Fitting a nanobody to a helix and loop on an Actinomadura enzyme

A patch of nonpolar side chains bordered by acidic ones poses a mixed chemical problem. A binder has to cover the greasy part closely while leaving nearby charges and exposed backbone with either a partner or access to water. Here the patch spanned a helix and a loop on a putative enzyme related to lactoylglutathione lyase, from Actinomadura citrea, and the binder was a nanobody. All structures and binding effects were computed, not measured.

The target sequence: MGIRINGIVIDANDLDLLAEFWSRLLGLAITRREDDWISLGPHFAMQKVPEAKGVKNRVHFDLVADDFPQAVALAVELGASPVGEMQEDLWQVWRDPEGNEFCICVS

The starting nanobody: QVQLQESGGGLVQAGGSLRLSCVASGRISDNNVNVWFRQAPGKERKFVAAIWGDEISYAESVKGRFTISRDNAKNTVHLQMNSLKPEDTAVYYCHSADLRSGEQYWGKGTQVTVSS

The predicted pose of the binder on its target:
């Protein structure tokens, strides 16, 4: 009997804001909504927590965009911000509305 | 600090055309992603068109009617809007993301009103 990743949970201060961001960025439907929990399908969720983010995350999503200028426009529309220099014209670090780092990569 | 200023908005009849311009106070380059957004009354701001180097993307609702372009010599981004519809009525905002620095810049917006 083995162990496997069941999913990823992002801690959120504003649960609805962060879930809407990731839902719209990734095109994932909200499939469960409770006072302290929102699921985006079977393997991705947000959990409400009182603690603010203090330091750079040590785990992040590495996203690939089929249409990079559209992905940038969508990320900005939804409240993400780019961070620092784009690397080798291949990927850029971004922060979600609560400051969690993730990458958007050119395909 | 770069500042962006939109111009070219106004009142136009359905089926008409407008050309929006966004002039940057500092240099914008092929490393910038330049975006037009729009915001209708009571609605969220929405993506319209984006350009990065030679790559261009449009929102589905404007494909075939709007054309984004960039004039690097003049630090200007344009949005040619043809076959305008009443649902295109919005404040149009110019945005630039500088991927060398991570800086973002916004214009103050220009009103476009399309009457039927």
């Amino acid at each position: 009997m083995g162990i496997r990743i069941n999913g990823i949970v992002i801690d959120a201060n504003d649960l609805d804001l962060l879930a809407e961001f990731w839902s719209r960025l990734l095109g994932l439907a909200i499939t469960r909504r409770e006072d302290d929990w929102i699921s985006l399908g079977p393997h991705f969720a947000m959990q409400k927590v009182p603690e603010a983010k203090g330091v750079k995350n040590r785990v992040h999503f590495d996203l690939v965009a089929d249409d990079f200028p559209q992905a940038v426009a969508l990320a900005v529309e939804l409240g993400a911000s780019p961070v620092g220099e784009m690397q080798e014209d291949l990927w850029q670090v971004w922060r979600d509305p609560e400051g969690n780092e993730f990458c958007i990569c050119v395909s | 600090q770069v500042q962006l200023q939109e111009s070219g908005g106004g009142l136009v009849q359905a089926g008409g055309s407008l050309r929006l311009s966004c002039v940057a106070s500092g240099r914008i380059s092929d490393n910038n992603v330049n975006v037009w957004f729009r915001q209708a009354p009571g609605k969220e701001r929405k993506f319209v068109a984006a350009i990065w180097g030679d790559e261009i993307s449009y929102a589905e609702s404007v494909k075939g009617r709007f054309t984004i372009s960039r004039d690097n010599a003049k630090n200007t981004v344009h949005l040619q809007m043809n076959s305008l519809k009443p649902e295109d009525t919005a404040v149009y905002y110019c945005h630039s993301a500088d991927l060398r620095s991570g800086e973002q810049y916004w214009g103050k917006g220009t009103q476009v009103t399309v009457s039927s």

Numbering runs sequentially along each chain and follows no antibody scheme. At the start, the nanobody's Val33, Val35, Phe37, Phe47 and Trp52 covered the target helix from Phe68 to Glu77, while its third binding loop, CDR3, lay along the target loop from Pro82 to Met86. At each step, a script mutated the incumbent, the best design so far, and the variant was compared with it.

Step 1 was p.Gly102Tyr in CDR3, where the glycine shared a backbone hydrogen bond with target Gly84. The model expected binding to fall sharply. It could not place the variant reliably, leaving no new contacts to read. A large ring may not have fitted so close to the target's backbone.

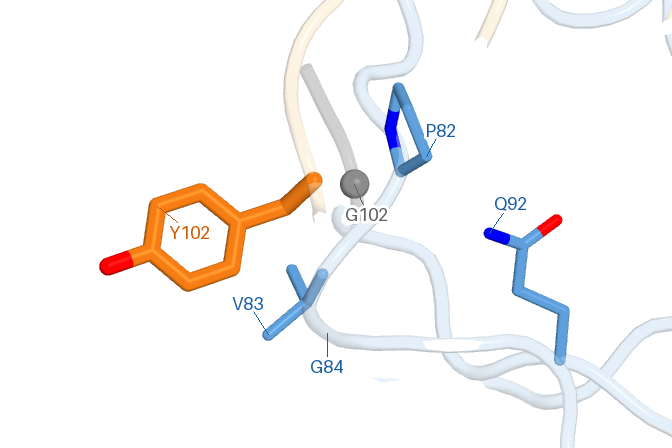
The p.Gly102Tyr site, with the old residue in gray, the new one in orange, and target Pro82, Val83, Gly84 and Gln92 in blue. The close-ups each come from a single predicted structure, whose polar contacts are dashed; the text goes by what most predictions agree on, which may be fewer bonds.

Step 2, p.Gly102Ala, replaced the same glycine bonded to target Gly84. This mutation was predicted to benefit binding, and the variant became the incumbent. Alanine rested against target Pro82, Val83 and Gly84, although the hydrogen bond disappeared and binder Leu99 lost its packing with target Gln92. The methyl group probably filled a shallow space well enough to repay those losses.

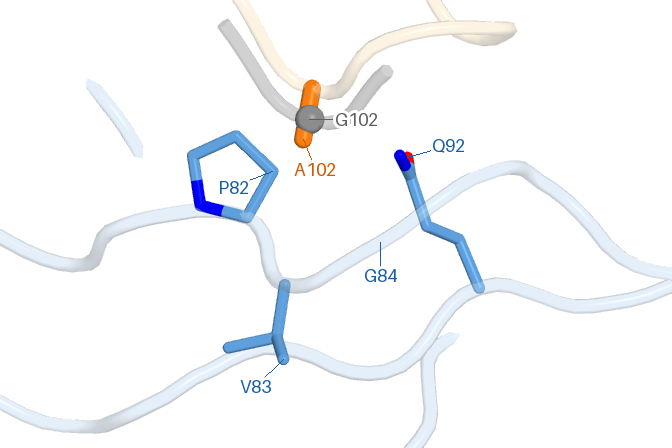
The p.Gly102Ala site with target Pro82, Val83, Gly84 and Gln92.

Step 3, p.Gln104Trp, changed a CDR3 glutamine that leaned on target Pro82. For this variant, predicted binding strength shrank greatly. No dependable complex emerged, perhaps because the broad, rigid indole could not settle where a flexible chain had lain.

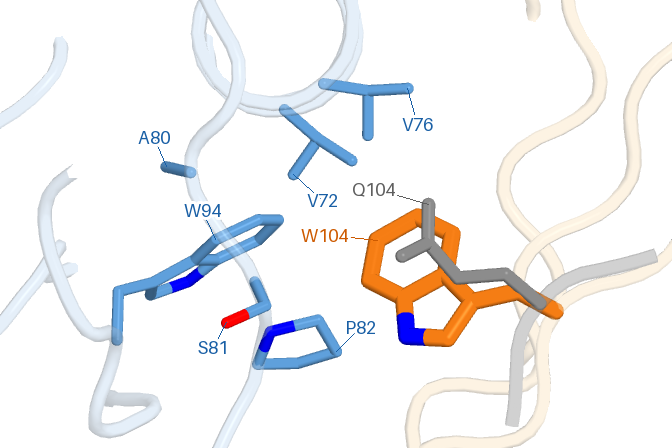
The p.Gln104Trp site with target Val72, Val76, Ala80, Ser81, Pro82 and Trp94.

Step 4 was p.Leu99His. This CDR3 leucine held target Met86 through both packing and a hydrogen bond between their backbones. The model expected binding to fall. Histidine only grazed target Gly84, Glu85 and Met86, and the backbone bond was gone, suggesting that a flat, polar ring seated the loop poorly against methionine.

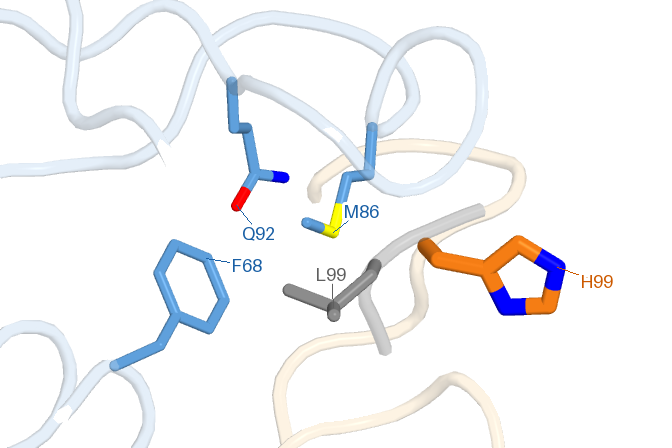
The p.Leu99His site with target Phe68, Met86 and Gln92.

Step 5, p.Ser57Ala, moved to the second binding loop, CDR2, where serine hydrogen-bonded to target Asp67 and touched Gln70. The mutation was predicted to be detrimental to binding. Alanine kept the Gln70 contact but had no hydroxyl to offer the aspartate, which was the likely cost.

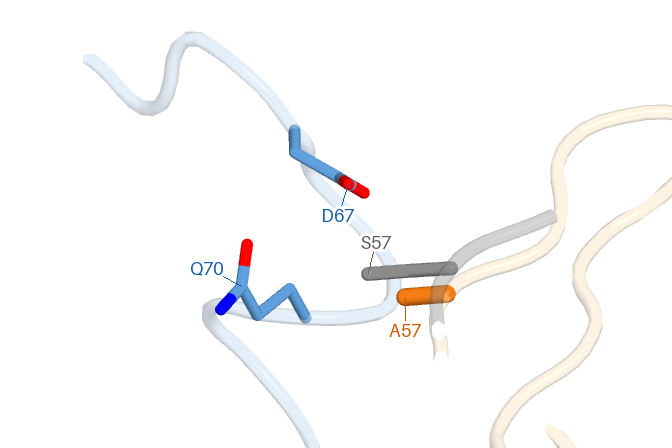
The p.Ser57Ala site with target Asp67 and Gln70.

Step 6 combined p.Leu99His with p.Arg100Tyr. The leucine had packed against and bonded to target Met86, while the arginine only brushed target Glu85. Computed binding strength shrank steeply, and the model found no convincing placement. Since histidine alone had done less damage, the tyrosine appeared to add harm in this pairing.

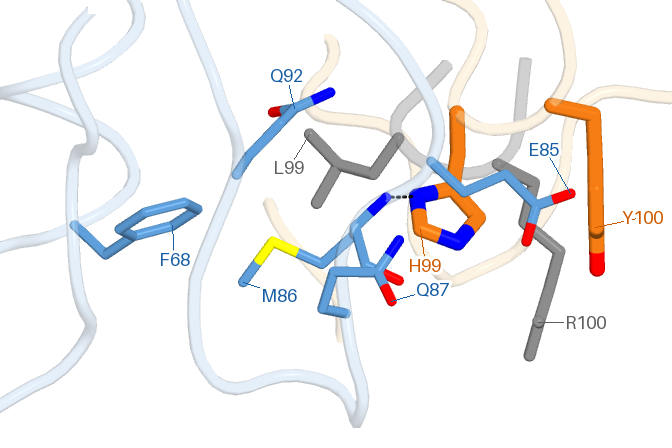
The p.Leu99His and p.Arg100Tyr sites with target Phe68, Glu85, Met86, Gln87 and Gln92.

Step 7, p.Leu99Arg, put a positive charge in place of the leucine on target Met86. The model expected a large fall in binding. The variant's position was uncertain, but a long, charged side chain plausibly suited this largely nonpolar spot badly, even with target acids nearby.

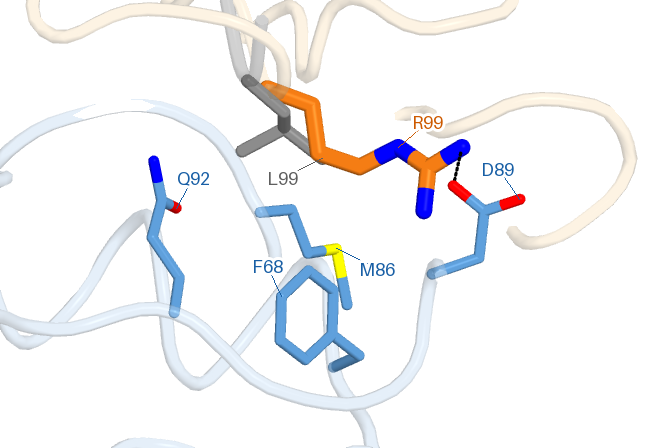
The p.Leu99Arg site with target Phe68, Met86, Asp89 and Gln92.

Step 8, p.Arg100Asn, changed the arginine that skimmed target Glu85. Applied to the incumbent, it was predicted to hurt binding. Asparagine made the same marginal contact, so the contacts did not explain the result.

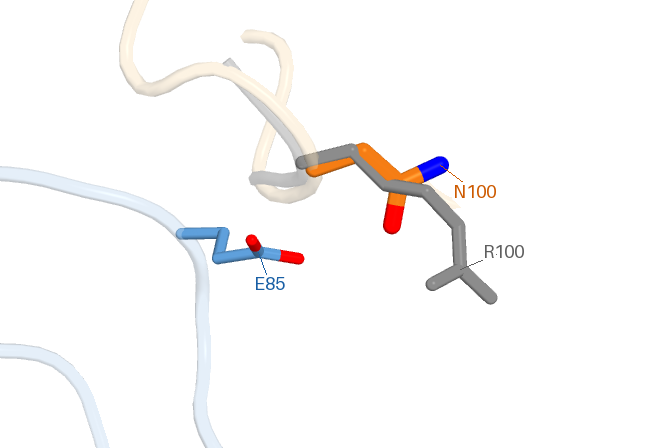
The p.Arg100Asn site with target Glu85.

Step 9, p.Leu99Phe, exchanged the leucine on target Met86 for a larger nonpolar residue. Modelled binding strength shrank severely. Yet phenylalanine kept the backbone bond and packed against target Phe68, Met86 and Gln92. Those contacts did not account for the loss, though the stiff ring may have strained the fit. Touching more of a target need not mean fitting it better.

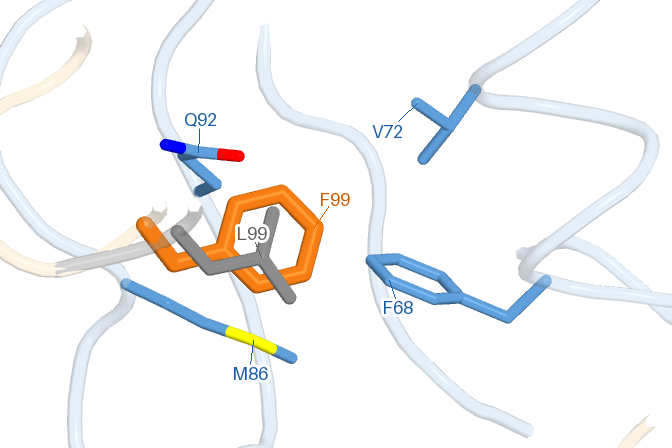
The p.Leu99Phe site with target Phe68, Val72, Met86 and Gln92.

Step 10 paired p.Leu99Tyr with p.Ala102Asn, altering both the leucine on target Met86 and the alanine against target Pro82, Val83 and Gly84. The model expected binding to drop a long way and gave no trustworthy arrangement. Both replacements were larger and more polar, but neither could be blamed separately.

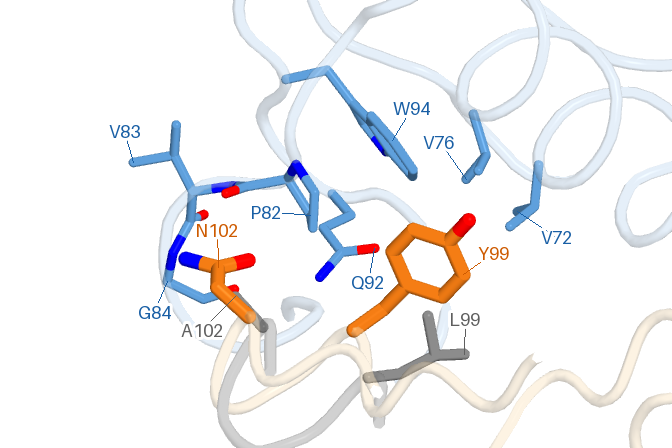
The p.Leu99Tyr and p.Ala102Asn variant laid onto the earlier design's pose, with target residues including Pro82, Val83, Gly84 and Gln92.

Step 11, p.Leu99Val, shortened the side chain lying on target Met86. It was predicted to be unfavorable for binding. Valine retained both the packing and the backbone bond with Met86, and added a backbone-mediated hydrogen bond to target Gln92. The contacts offered no clear cause, although valine may have filled the space less completely.

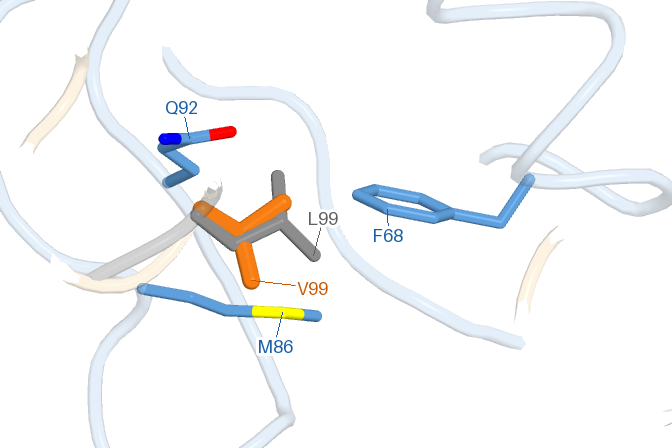
The p.Leu99Val site with target Phe68, Met86 and Gln92.

Step 12, p.Ala102Pro, replaced the alanine nestled against target Pro82, Val83 and Gly84. For this variant, predicted binding strength shrank drastically, and its docking was unresolved. Proline restricts the backbone and removes an amide hydrogen, either of which could have disturbed the shape of CDR3.

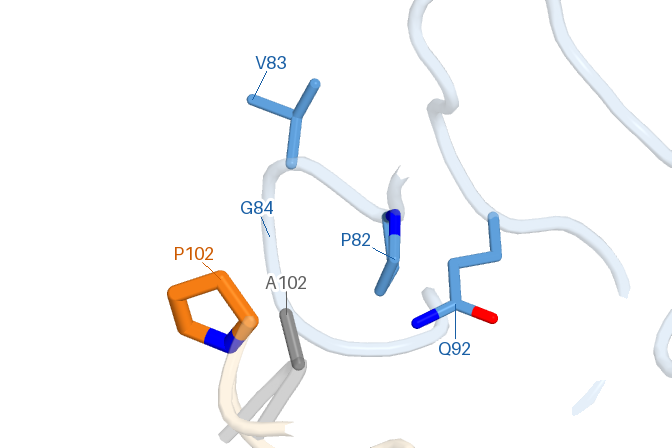
The p.Ala102Pro site with target Pro82, Val83, Gly84 and Gln92.

Step 13 was p.Ala50Trp, at a CDR2 alanine that sat against target Pro69. The model expected binding to fall heavily and could not settle on a complex. With a methyl group already reaching the helix, there was probably no room for tryptophan.

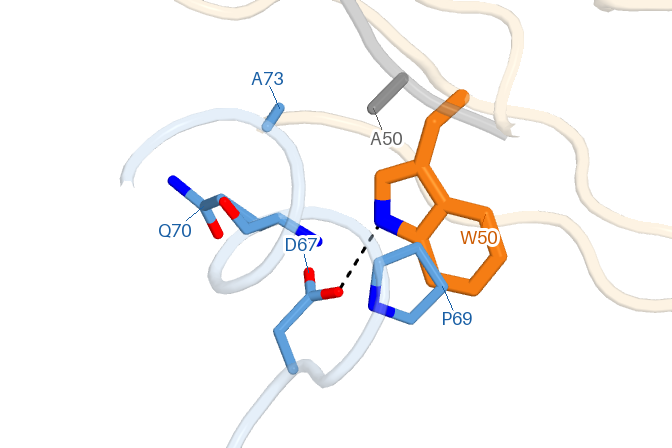
The p.Ala50Trp site with target Asp67, Pro69, Gln70 and Ala73.

Step 14 joined p.Val33Ala in the first binding loop with p.Ile56Tyr in CDR2. The valine had covered target Pro69 and Val72, whereas the isoleucine scarcely reached Pro69. Together they were predicted to be strongly detrimental to binding, and no reliable interface remained. Lost packing, added bulk or both might have been responsible.

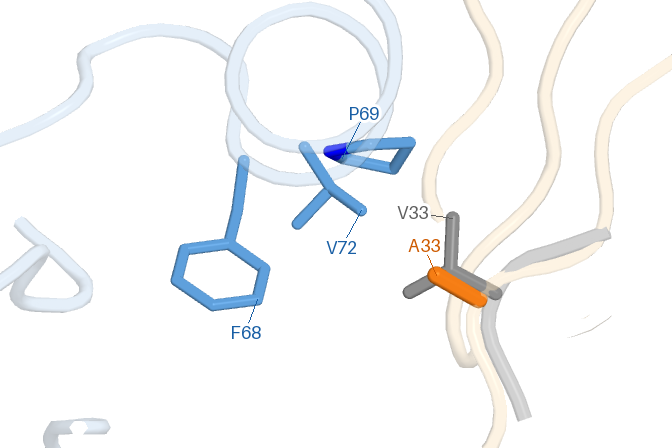
The p.Val33Ala site with target Phe68, Pro69 and Val72.

Step 15, p.Gly53His, added a side chain at a CDR2 position with no consistent target contact. Predicted binding strength grew substantially, and this variant, which also carried Ala102, became the incumbent. Histidine hydrogen-bonded to target Asp89. Binder Trp52 now touched that aspartate too, and binder Leu99 regained its packing with target Gln92. The likely gain came from giving an unused carboxylate a hydrogen-bond donor, perhaps helped by the closer fit nearby.

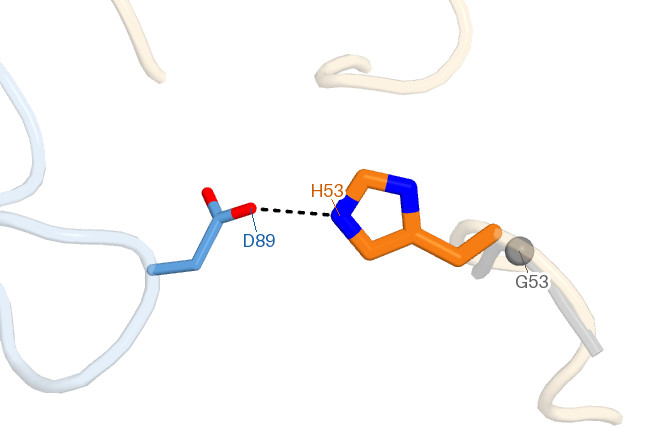
The p.Gly53His site with target Asp89.

Step 16 combined p.Leu99His with p.Ala102Met. In this incumbent, the leucine lay against target Phe68, Met86 and Gln92, with backbone-mediated bonds to Met86 and Gln92, and the alanine still met target Pro82 through Gly84. The model expected binding to fall sharply and left the geometry in doubt. Histidine had been unfavorable in an earlier background, and methionine may have crowded the loop, but their shares could not be separated.

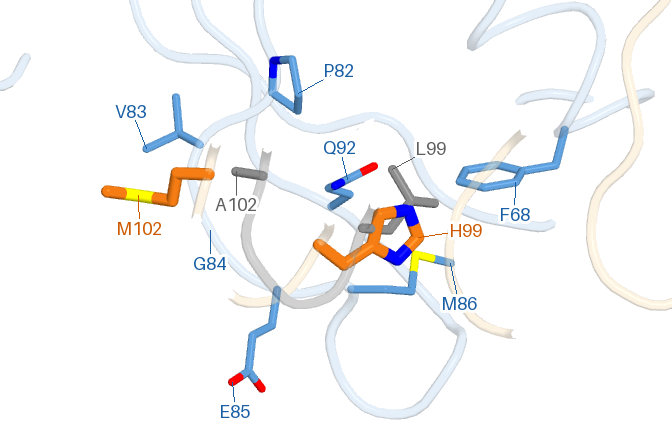
The p.Leu99His and p.Ala102Met sites with target Phe68, Pro82 through Met86, and Gln92.

Step 17 paired p.Arg100Asp with p.Gln104Met. The arginine had lightly touched target Gly84 and Glu85, and the glutamine had rested on target Pro82. The pair was predicted to benefit binding, and both mutations entered the incumbent. Methionine spread across target Val76, Ser81 and Pro82, while binder Asn31 gained a hydrogen bond to target Asp89. The new aspartate sat near target Glu85, a pairing that would ordinarily repel. Better packing by a flexible, nonpolar chain may have outweighed that repulsion, but neither mutation was tested alone.

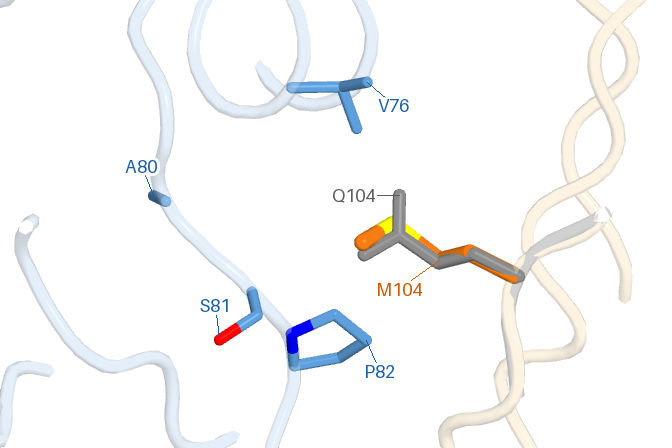
The p.Gln104Met site with target Val76, Ala80, Ser81 and Pro82.

Step 18, p.Ser57Thr, added a methyl group to the serine that bonded to target Asp67 and touched Gln70. Predicted binding strength persisted at about the same level, so the incumbent stayed. Threonine kept those interactions and reached target Pro69, while binder Phe37 lost contact with target Ala73. Set beside the alanine result, this suggested that the hydroxyl was what mattered.

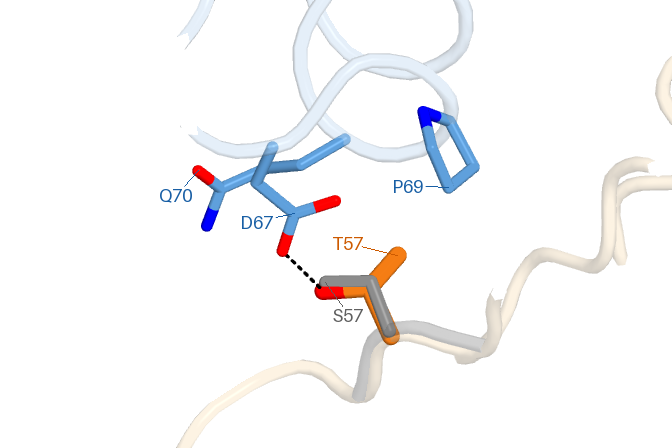
The p.Ser57Thr site with target Asp67, Pro69 and Gln70.

The best design overall came from step 17 and carried p.Gly53His, p.Arg100Asp, p.Gly102Ala and p.Gln104Met. It had a confidently modelled interface and was predicted to bind far better than the starting nanobody.

Its sequence: QVQLQESGGGLVQAGGSLRLSCVASGRISDNNVNVWFRQAPGKERKFVAAIWHDEISYAESVKGRFTISRDNAKNTVHLQMNSLKPEDTAVYYCHSADLDSAEMYWGKGTQVTVSS

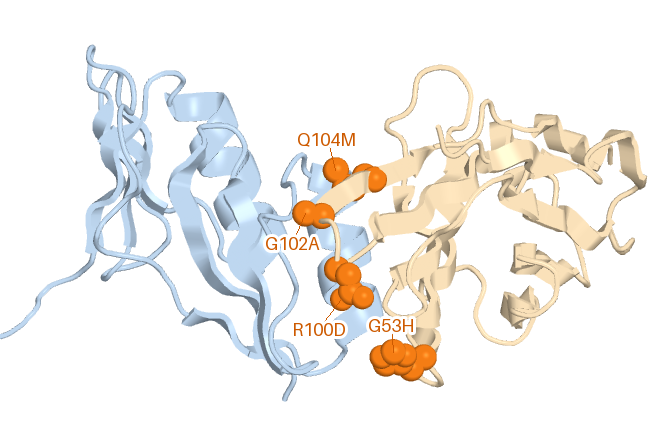
The whole final complex, with the target in pale blue, the binder in pale orange and the side chains that differ from the start as orange spheres.

Against the target helix, the predictions favored keeping a broad nonpolar face, supplied by binder Val33, Val35, Phe37, Phe47, Ala50, Trp52 and Trp106, with His95 alongside. Most of these were never varied, so their role was inferred from contacts, as was that of the salt bridge between binder Glu44 and target Arg24. At the acidic border, the predictions favored hydrogen-bond donors: serine or threonine at binder position 57 for target Asp67, and histidine at position 53 for target Asp89.

Along the target loop, they favored closely matched size and shape. Binder position 99 did best with leucine, ahead of the shorter, aromatic, polar and charged alternatives tried, and position 102 did best with alanine. Methionine at 104 and aspartate at 100 were supported only as a pair. The changes to avoid, by these predictions, were large rings at binder positions 50, 99, 102 and 104, proline at 102, and loss of the hydroxyl at 57.